Tuning a minibinder against an ArsR/SmtB family transcription factor

The starting design is a 74-residue, three-helix minibinder that lies against a largely helical surface of its target, an ArsR/SmtB family transcription factor from Actinoplanes. All structures and binding effects here are computed predictions, so experiments might show something different.

Target: MPAARTRPVNPADCAADPAGPPLARIDAEQLARLFKALSDPTRLQILSVIEASATGEACVCDLTEPFNMTQPAISHHLRTLVDAGLLNRDKRGSWAWYSLVPDRVAFVRDLLPGSASQRAAA

Starting design: SREAIRELREVVRKEREETEALAQSPEMDAFFAELAKQMGDEPAVKRLKSAVKSVLRRQANEYYQVEKALEALE

Co-folded model of the target and the binder:
């Protein structure tokens, strides 16, 4: 009888739909949104700030001063990150709060095995 | 608030330009070339790359329409 050992990770387990072929099921719309979201240095810095925060989240009100941007401008960047699936948005009273989507970040890292990360770093 | 609209239009313009540049970037081509080696299915990866570039070009056009709408509000 097979042990409880997990099989090595295969592409189907990392895909959005484990029942289908991994590559044929990748939504080009979502992948395009991820590429776009990750190509802007300001958005990468916003993600970093949220990741580093003590609570794992940030209010749009906390982001205007560090980035020297108006609230509509910051909100546009945050919306782009939410549309890409990289942030969750949670409205609390009159303010929206944003947190990382950890499994989406892990999915992108596993799909993009180094060359994309190297380009982003360059 | 008119200044805020202008700043948002400038952000959207930068988004459009970045999206256009990304759709033609050699870095994206290199990413998909590496993905094809990793997955072993070059025709499927080429179809995916074409689809992604097509979506990016459509998104850039949508940003352009937003820029026009914001300009009308200034």
């Amino acid at each position: 009888m097979p042990a409880a050992r997990t099989r090595p990770v295969n592409p189907a387990d990392c895909a959005a739909d484990p029942a289908g072929p991994p590559l044929a099921r990748i939504d080009a719309e979502q992948l395009a949104r991820l590429f776009k979201a990750l190509s802007d240095p300001t958005r990468l810095q916003i993600l970093s700030v949220i990741e580093a925060s003590a609570t794992g989240e940030a209010c749009v009100c906390d982001l205007t001063e560090p980035f020297n941007m108006t609230q509509p401008a910051i909100s546009h960047h945050l919306r782009t990150l939410v549309d890409a699936g990289l942030l969750n948005r949670d409205k609390r009273g009159s303010w929206a709060w944003y947190s990382l989507v950890p499994d989406r970040v892990a999915f992108v890292r596993d799909l993009l095995p180094g060359s994309a990360s190297q380009r982003a770093a360059a | 608030s008119r200044e805020a609209i202008r700043e948002l239009r400038e952000v959207v313009r930068k988004e459009r330009e970045e999206t256009e540049a990304l759709a033609q970037s050699p870095e994206m081509d290199a990413f998909f070339a590496e993905l094809a080696k990793q997955m072993g299915d070059e025709p499927a990866v080429k179809r995916l790359k074409s689809a992604v570039k097509s979506v990016l070009r459509r998104q850039a056009n949508e940003y352009y329409q937003v820029e026009k709408a914001l300009e009308a509000l200034e």

The binder's first helix runs past target Thr70, Ala73 and His76 and forms salt bridges with target Arg43. Its second helix brings hydrophobic side chains to target Phe35, and its third follows the target from Leu23 to Lys36. Every substitution is in the binder, and each mutant is made from and compared with the parent sequence, the best design so far.

Q: Binder Glu27 and Met39 have no lasting target contact, and Ala44 grazes target Leu23. How would predicted binding shift with E27W, M39D and A44V?

A: It would probably not shift, so the parent sequence stays. Trp27 reaches target Phe35 without evident net benefit, while Asp39 and Val44 make no stable contact.

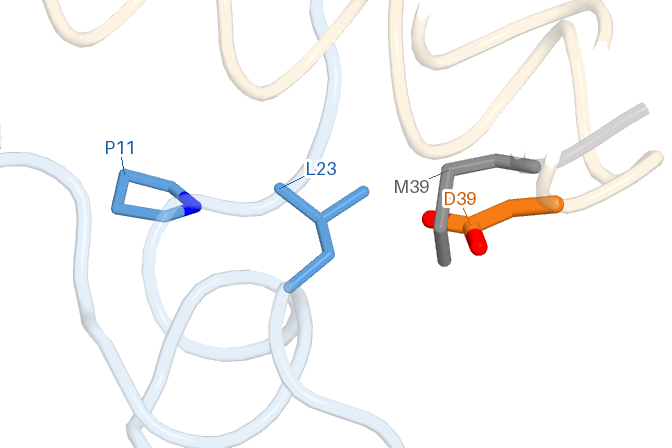
M39D near target Pro11 and Leu23, with the old side chain gray, the new one orange and target residues blue. Dashes in these pictures mark polar contacts in a single prediction; only those that persist from model to model count as bonds in the text.

Q: Binder Val55 rests against target Glu29 and Ala32. Does V55S compromise predicted binding?

A: No, it is an improvement, and V55S is carried forward. Ser55 touches only target Glu29. A small polar side chain may suit this charged neighbour better than a branched hydrophobic one.

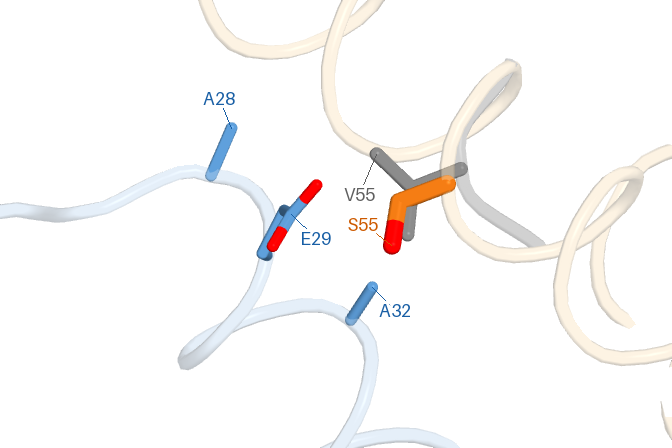
V55S beside target Ala28, Glu29 and Ala32.

Q: Binder Glu15 forms salt bridges with target Lys36 and Arg43, Phe32 touches target Leu31 and Phe35, and Val45 meets target Leu23. Is the predicted effect of E15T, F32Y and V45F on affinity enhancing, neutral or detrimental?

A: Strongly detrimental, and the mutant is dropped. It has no reliable placement on the target. Threonine cannot keep the salt bridges, a plausible cause, though the other substitutions may contribute.

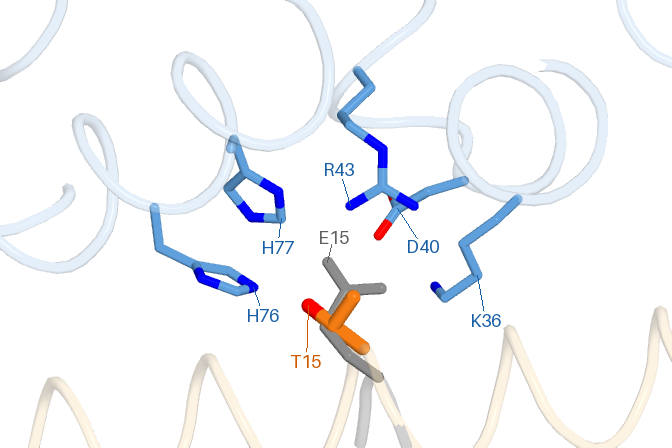
E15T overlaid on the parent's pose, with target Lys36, Asp40, Arg43 and His76.

Q: Binder Leu48 touches target Ile26 and Ala28, Val52 sits against target Ala28, Leu31 and Ala32, and Tyr63 leans on target Lys36. Is predicted binding enhanced by L48A, V52I and Y63D?

A: Yes, greatly, and this becomes the parent sequence. Ala48 meets target Leu23, Ile52 extends its contacts to target Phe35, and Asp63 forms a salt bridge with target Lys36. Elsewhere, binder Glu7 gains a hydrogen bond to the backbone of target Thr70. Fuller hydrophobic packing and charge pairing may both help, but their shares cannot be separated.

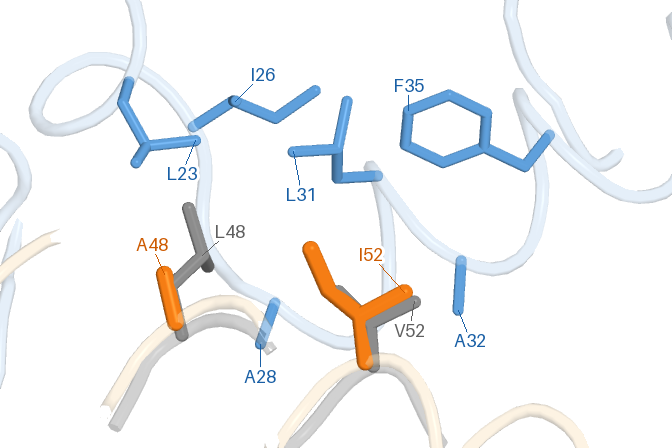
V52I and L48A among target Leu23, Ile26, Ala28, Leu31, Ala32 and Phe35.

Q: Binder Glu15 pairs with target Lys36 and Arg43 and hydrogen-bonds to target His76. Ala48 touches target Leu23, and Ile52 covers the target's hydrophobic patch of Ala28, Leu31, Ala32 and Phe35. Do E15L, A48I and I52V give better predicted affinity than the parent sequence has?

A: No, far poorer, and none is kept. Ile48 adds target Ile26 and Val52 still reaches the whole patch, but Leu15 merely rests against target Lys36. Losing the polar bonds at position 15 is the likeliest cost.

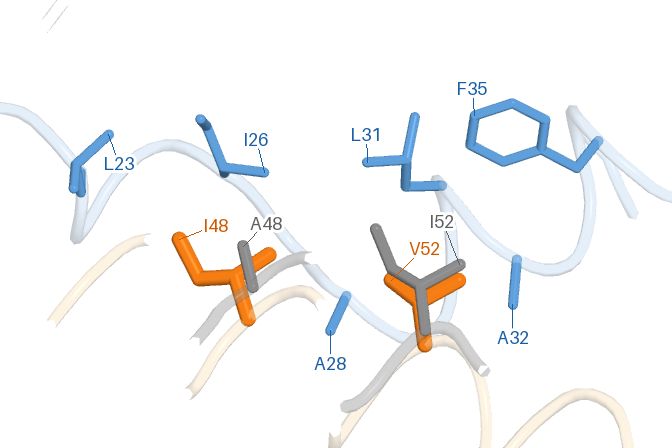
I52V and A48I with target Leu23, Ile26, Ala28, Leu31, Ala32 and Phe35.

Q: Binder Glu18 lies near target Asp40, another negative charge. Does E18M strengthen or weaken the modelled complex?

A: It weakens it, so Glu18 stays. Met18 lies against target Ser39 and Asp40, while binder Val12 loses target His76 and binder Ala48 loses target Leu23. Those losses may outweigh any relief of repulsion.

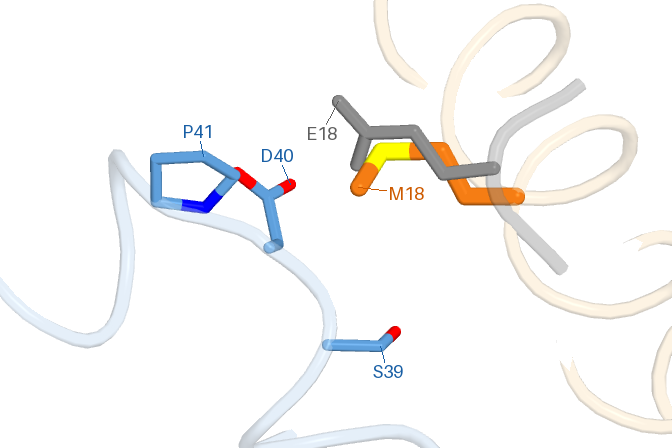
E18M beside target Ser39, Asp40 and Pro41.

Q: Binder Ile52 covers the target's hydrophobic patch. How would predicted binding shift with I52K?

A: It would likely weaken sharply, so Ile52 stays. No dependable bound arrangement emerges, probably because burying a charge against nonpolar side chains is costly.

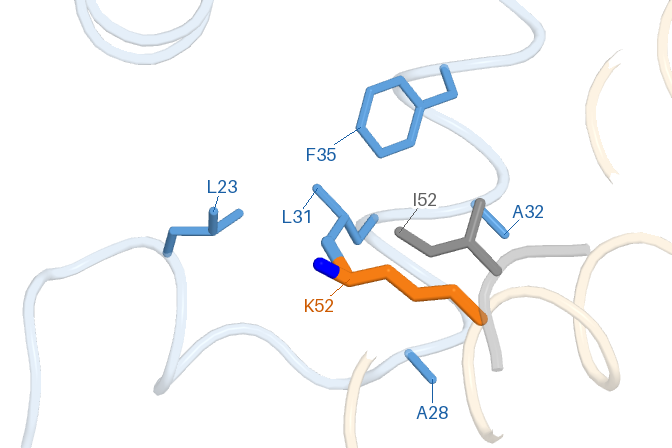
I52K with target Leu23, Ala28, Leu31, Ala32 and Phe35.

Q: Binder Glu18 is near target Asp40, Ala51 brushes target Ala28, and Ile52 occupies the patch. Do E18F, A51V and I52L compromise predicted binding?

A: Yes, severely, and the parent sequence stands. The mutant's position on the target is uncertain. Added bulk or leucine's different branching could spoil the fit, but no single substitution can be blamed.

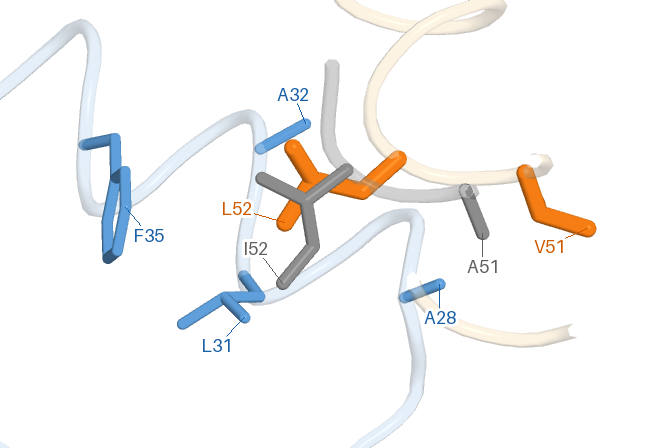
I52L and A51V with target Ala28, Leu31, Ala32 and Phe35.

Q: Binder Glu7 hydrogen-bonds to target Thr70, Phe31 nestles among target Phe35, Leu111, Leu112 and Pro113, and Gln38 skims that proline. Is the predicted effect of E7V, F31I and Q38M enhancing, neutral or detrimental?

A: Highly detrimental, and the mutant is discarded. It yields no trustworthy complex. Valine cannot make glutamate's hydrogen bonds and isoleucine lacks the broad aromatic face, and either loss could matter.

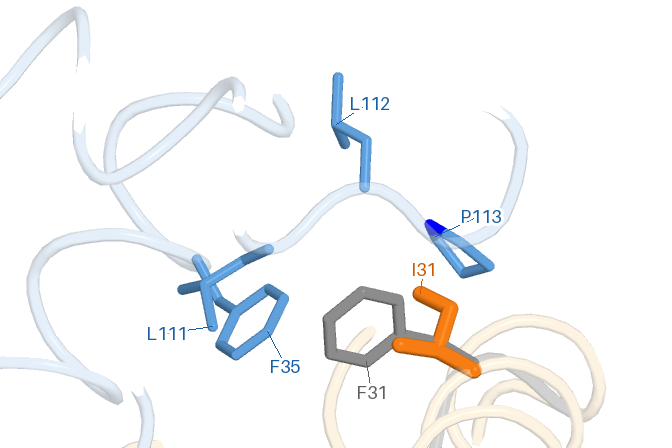
F31I overlaid on the parent's pose, with target Phe35, Leu111, Leu112 and Pro113.

Q: Binder Leu22 touches target Phe35, Ile52 sits on the patch, and Gln59 lies along target Arg33 and Lys36. Is predicted binding enhanced by L22F, I52V and Q59M?

A: No, it is essentially unaltered, and the parent sequence remains. Phe22 adds target Ser39, Val52 keeps the patch, and Met59 adds target Ala32, while binder Thr19 and Ser55 lose packing contacts. Gains and losses may cancel. Valine is tolerated at position 52, at least in this company.

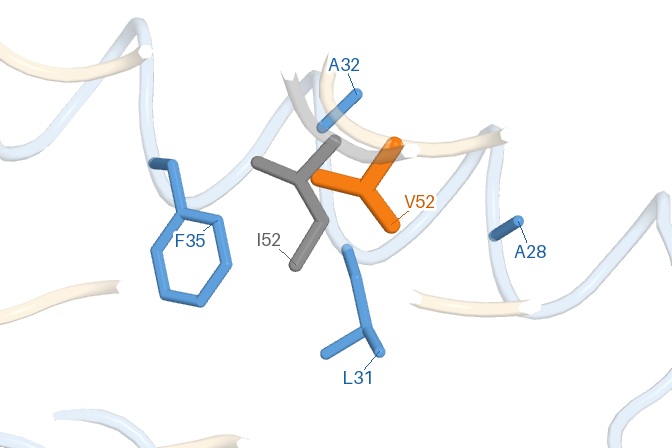
I52V against target Ala28, Leu31, Ala32 and Phe35.

Q: Binder Glu7 bonds to target Thr70, Phe31 contacts target Phe35 and Leu111 to Pro113, and Gln59 touches target Arg33 and Lys36. Do E7T, F31M and Q59V give better predicted affinity?

A: No, much poorer, and none is kept. The binder finds no convincing placement. Replacing Glu7 and Phe31 together has again gone badly, suggesting that at least one matters, though neither is changed alone.

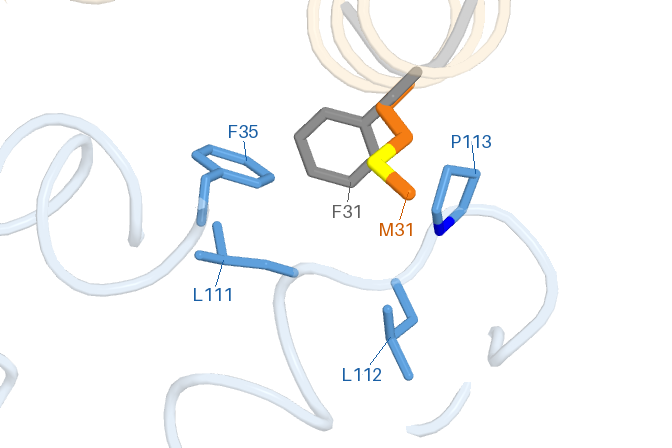
F31M overlaid on the parent's pose, with target Phe35, Leu111, Leu112 and Pro113.

Q: Binder Leu8 touches target Pro72 and His76, Glu15 engages target Lys36, Arg43 and His76, and Ala48 meets target Leu23. Do L8A, E15D and A48I strengthen or weaken the modelled complex?

A: They strengthen it and enter the parent sequence. Ala8 keeps target Pro72, Ile48 meets target Ala24, and Asp15 preserves the salt bridges and hydrogen bond despite lying near target Asp40. Binder Ala4 now touches target Pro72, binder Thr19 hydrogen-bonds to target Lys36, and binder Glu62 pairs with target Arg33. Shorter side chains may let the first helix settle better, though the credit belongs to the set.

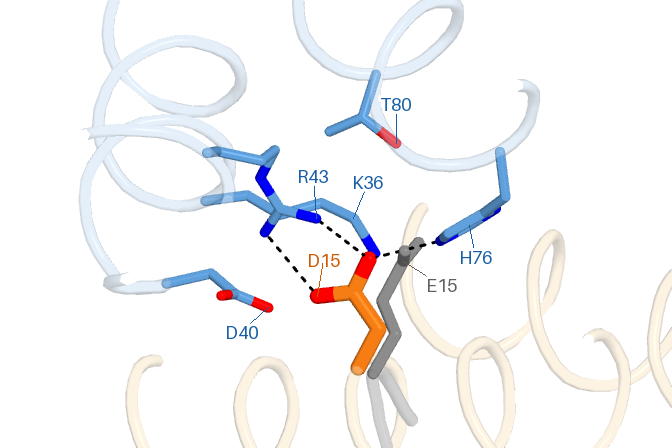
E15D among target Lys36, Asp40, Arg43, His76 and Thr80.

Q: Binder Asp15 bonds to target Lys36, Arg43 and His76, Ile52 covers the patch, and Gln59 touches target Arg33 and Lys36. How would predicted binding shift with D15E, I52V and Q59M?

A: It would likely weaken greatly, and the mutant is dropped. Val52 keeps the patch and Met59 adds target Ala32. Glu15 retains the salt bridges but not the bond to target His76. Binder Ser55 also loses a hydrogen bond to target Glu29, and binder Glu62 parts from target Arg33. Each incoming residue was tolerated earlier, so the damage may come from how they jointly disturb this parent's polar contacts.

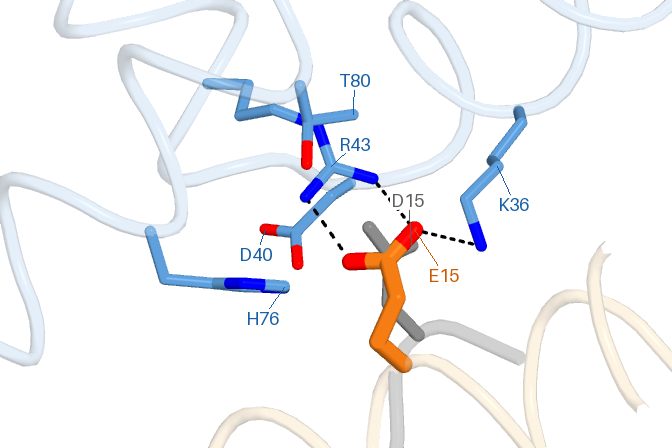
D15E among target Lys36, Asp40, Arg43, His76 and Thr80.

Q: Binder Ala8 touches target Pro72, Phe32 meets target Phe35, and Ser55 hydrogen-bonds to target Glu29. Do A8L, F32H and S55T compromise predicted binding?

A: Yes, heavily, so the parent sequence stands. Leu8 regains target His76, and His32 has no stable partner. Thr55 touches target Glu29 and Ala32 without the hydrogen bond, much as valine did. Branching at position 55 or bulk at position 8 may hurt, but this mutant cannot separate them from F32H.

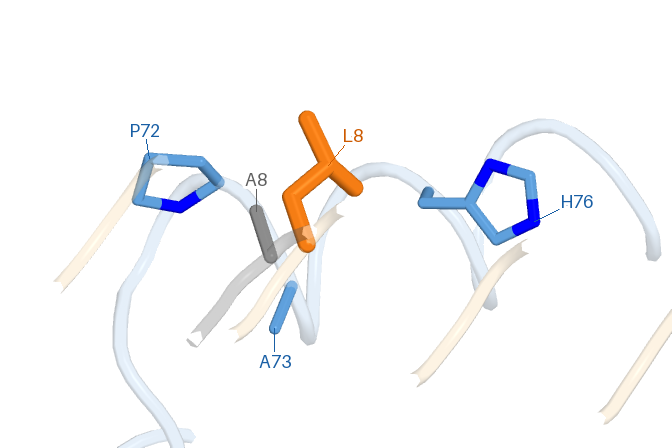
A8L beside target Pro72, Ala73 and His76.

Q: Binder Leu56 rests on target Ala32 and Lys36. Is the predicted effect of L56K enhancing, neutral or detrimental?

A: Very detrimental, so Leu56 stays. The complex cannot be modelled reliably. Lysine probably sacrifices hydrophobic packing while bringing a positive charge close to target Lys36.

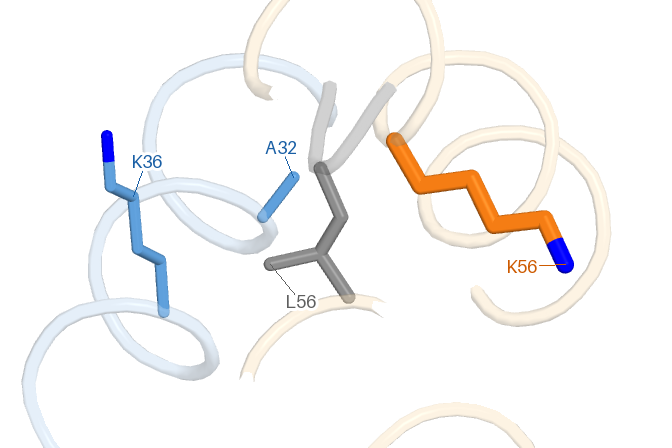
L56K beside target Ala32 and Lys36.

Q: Binder Phe32 contacts target Phe35. Is predicted binding enhanced by F32H alone?

A: No, it is about the same, and Phe32 is retained. His32 makes no lasting contact, and binder Asp15 and Thr19 lose bonds to target Lys36, but binder Phe31 gains target Leu23 and Leu31, perhaps compensating. The earlier loss with A8L, F32H and S55T therefore probably involves A8L or S55T.

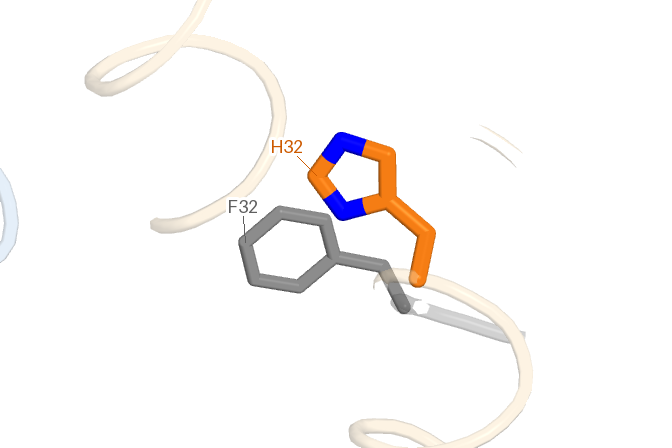
F32H with the old binder overlaid on the new pose and no target residue near enough to draw.

Q: Binder Leu56 lies against target Ala32 and the positively charged Lys36. Does L56D give better predicted affinity?

A: No, far poorer, and Leu56 stays. No credible bound structure appears. Since both charges fail here, the position probably needs nonpolar contact with target Ala32 and the hydrocarbon stem of target Lys36.

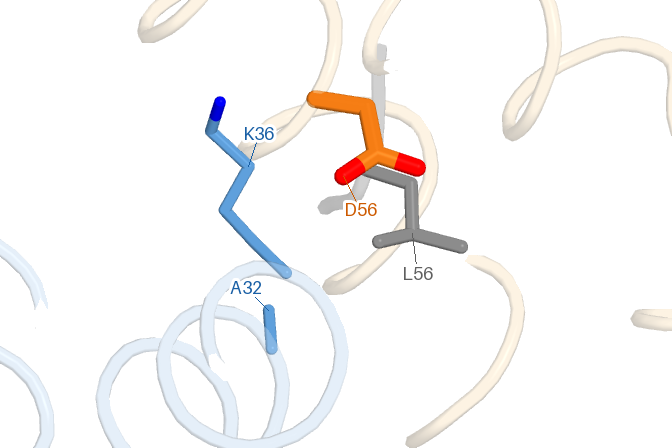
L56D beside target Ala32 and Lys36.

Q: Binder Asp41 sits in a loop without persistent target contact. Does D41F strengthen or weaken the modelled complex?

A: It weakens it greatly and is not kept. Phe41 has no stable partner either. Elsewhere, some packing is gained, while binder Phe32 loses target Phe35 and binder Glu62 loses target Arg33. Local contacts offer no explanation, though an altered loop might shift the helices.

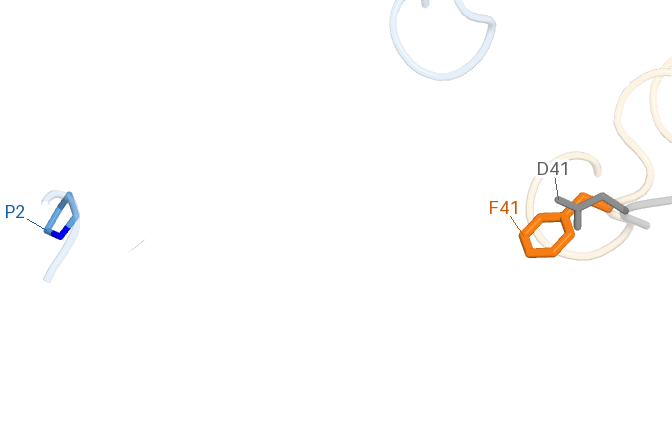
D41F with target Pro2.

The best design overall carries L8A, E15D, L48I, V52I, V55S and Y63D relative to the start, and is predicted to bind far better.

Final design: SREAIREAREVVRKDREETEALAQSPEMDAFFAELAKQMGDEPAVKRIKSAIKSSLRRQANEDYQVEKALEALE

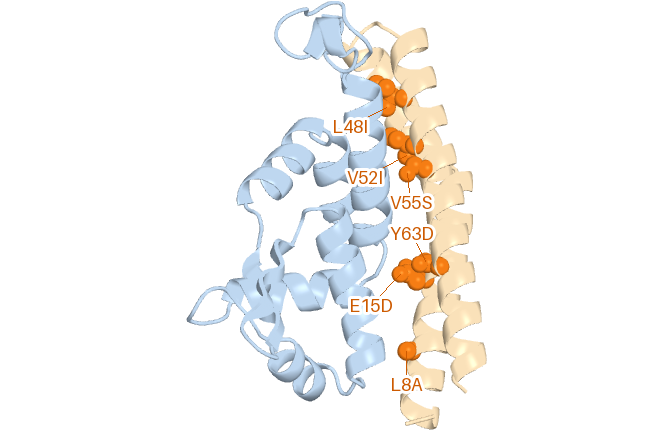
The final complex, with the target pale blue, the binder pale orange and side chains that differ from the start as orange spheres.

Against this target, the predictions favor a hydrophobic centre bordered by polar partners. The centre is binder Ile52 on target Ala28, Leu31, Ala32 and Phe35, with binder Leu56 alongside. Around it, they favor a small serine at binder position 55 facing target Glu29, and acidic side chains facing the target's basic ones: Asp15 for target Lys36 and Arg43, Glu62 for target Arg33, and Asp63 for target Lys36. Binder Glu7 at target Thr70, a small residue at position 8 and Phe31 at target Phe35 also look worth keeping, although their support, like that for the acidic residues, comes from contacts and combined substitutions.

The predictions argue against lysine at binder position 52, either charge at 56, uncharged replacements at 15, methionine at 18 and phenylalanine at loop position 41. Extra hydrophobic contact is no guarantee of better predicted binding, especially when the surrounding hydrogen bonds and salt bridges are lost.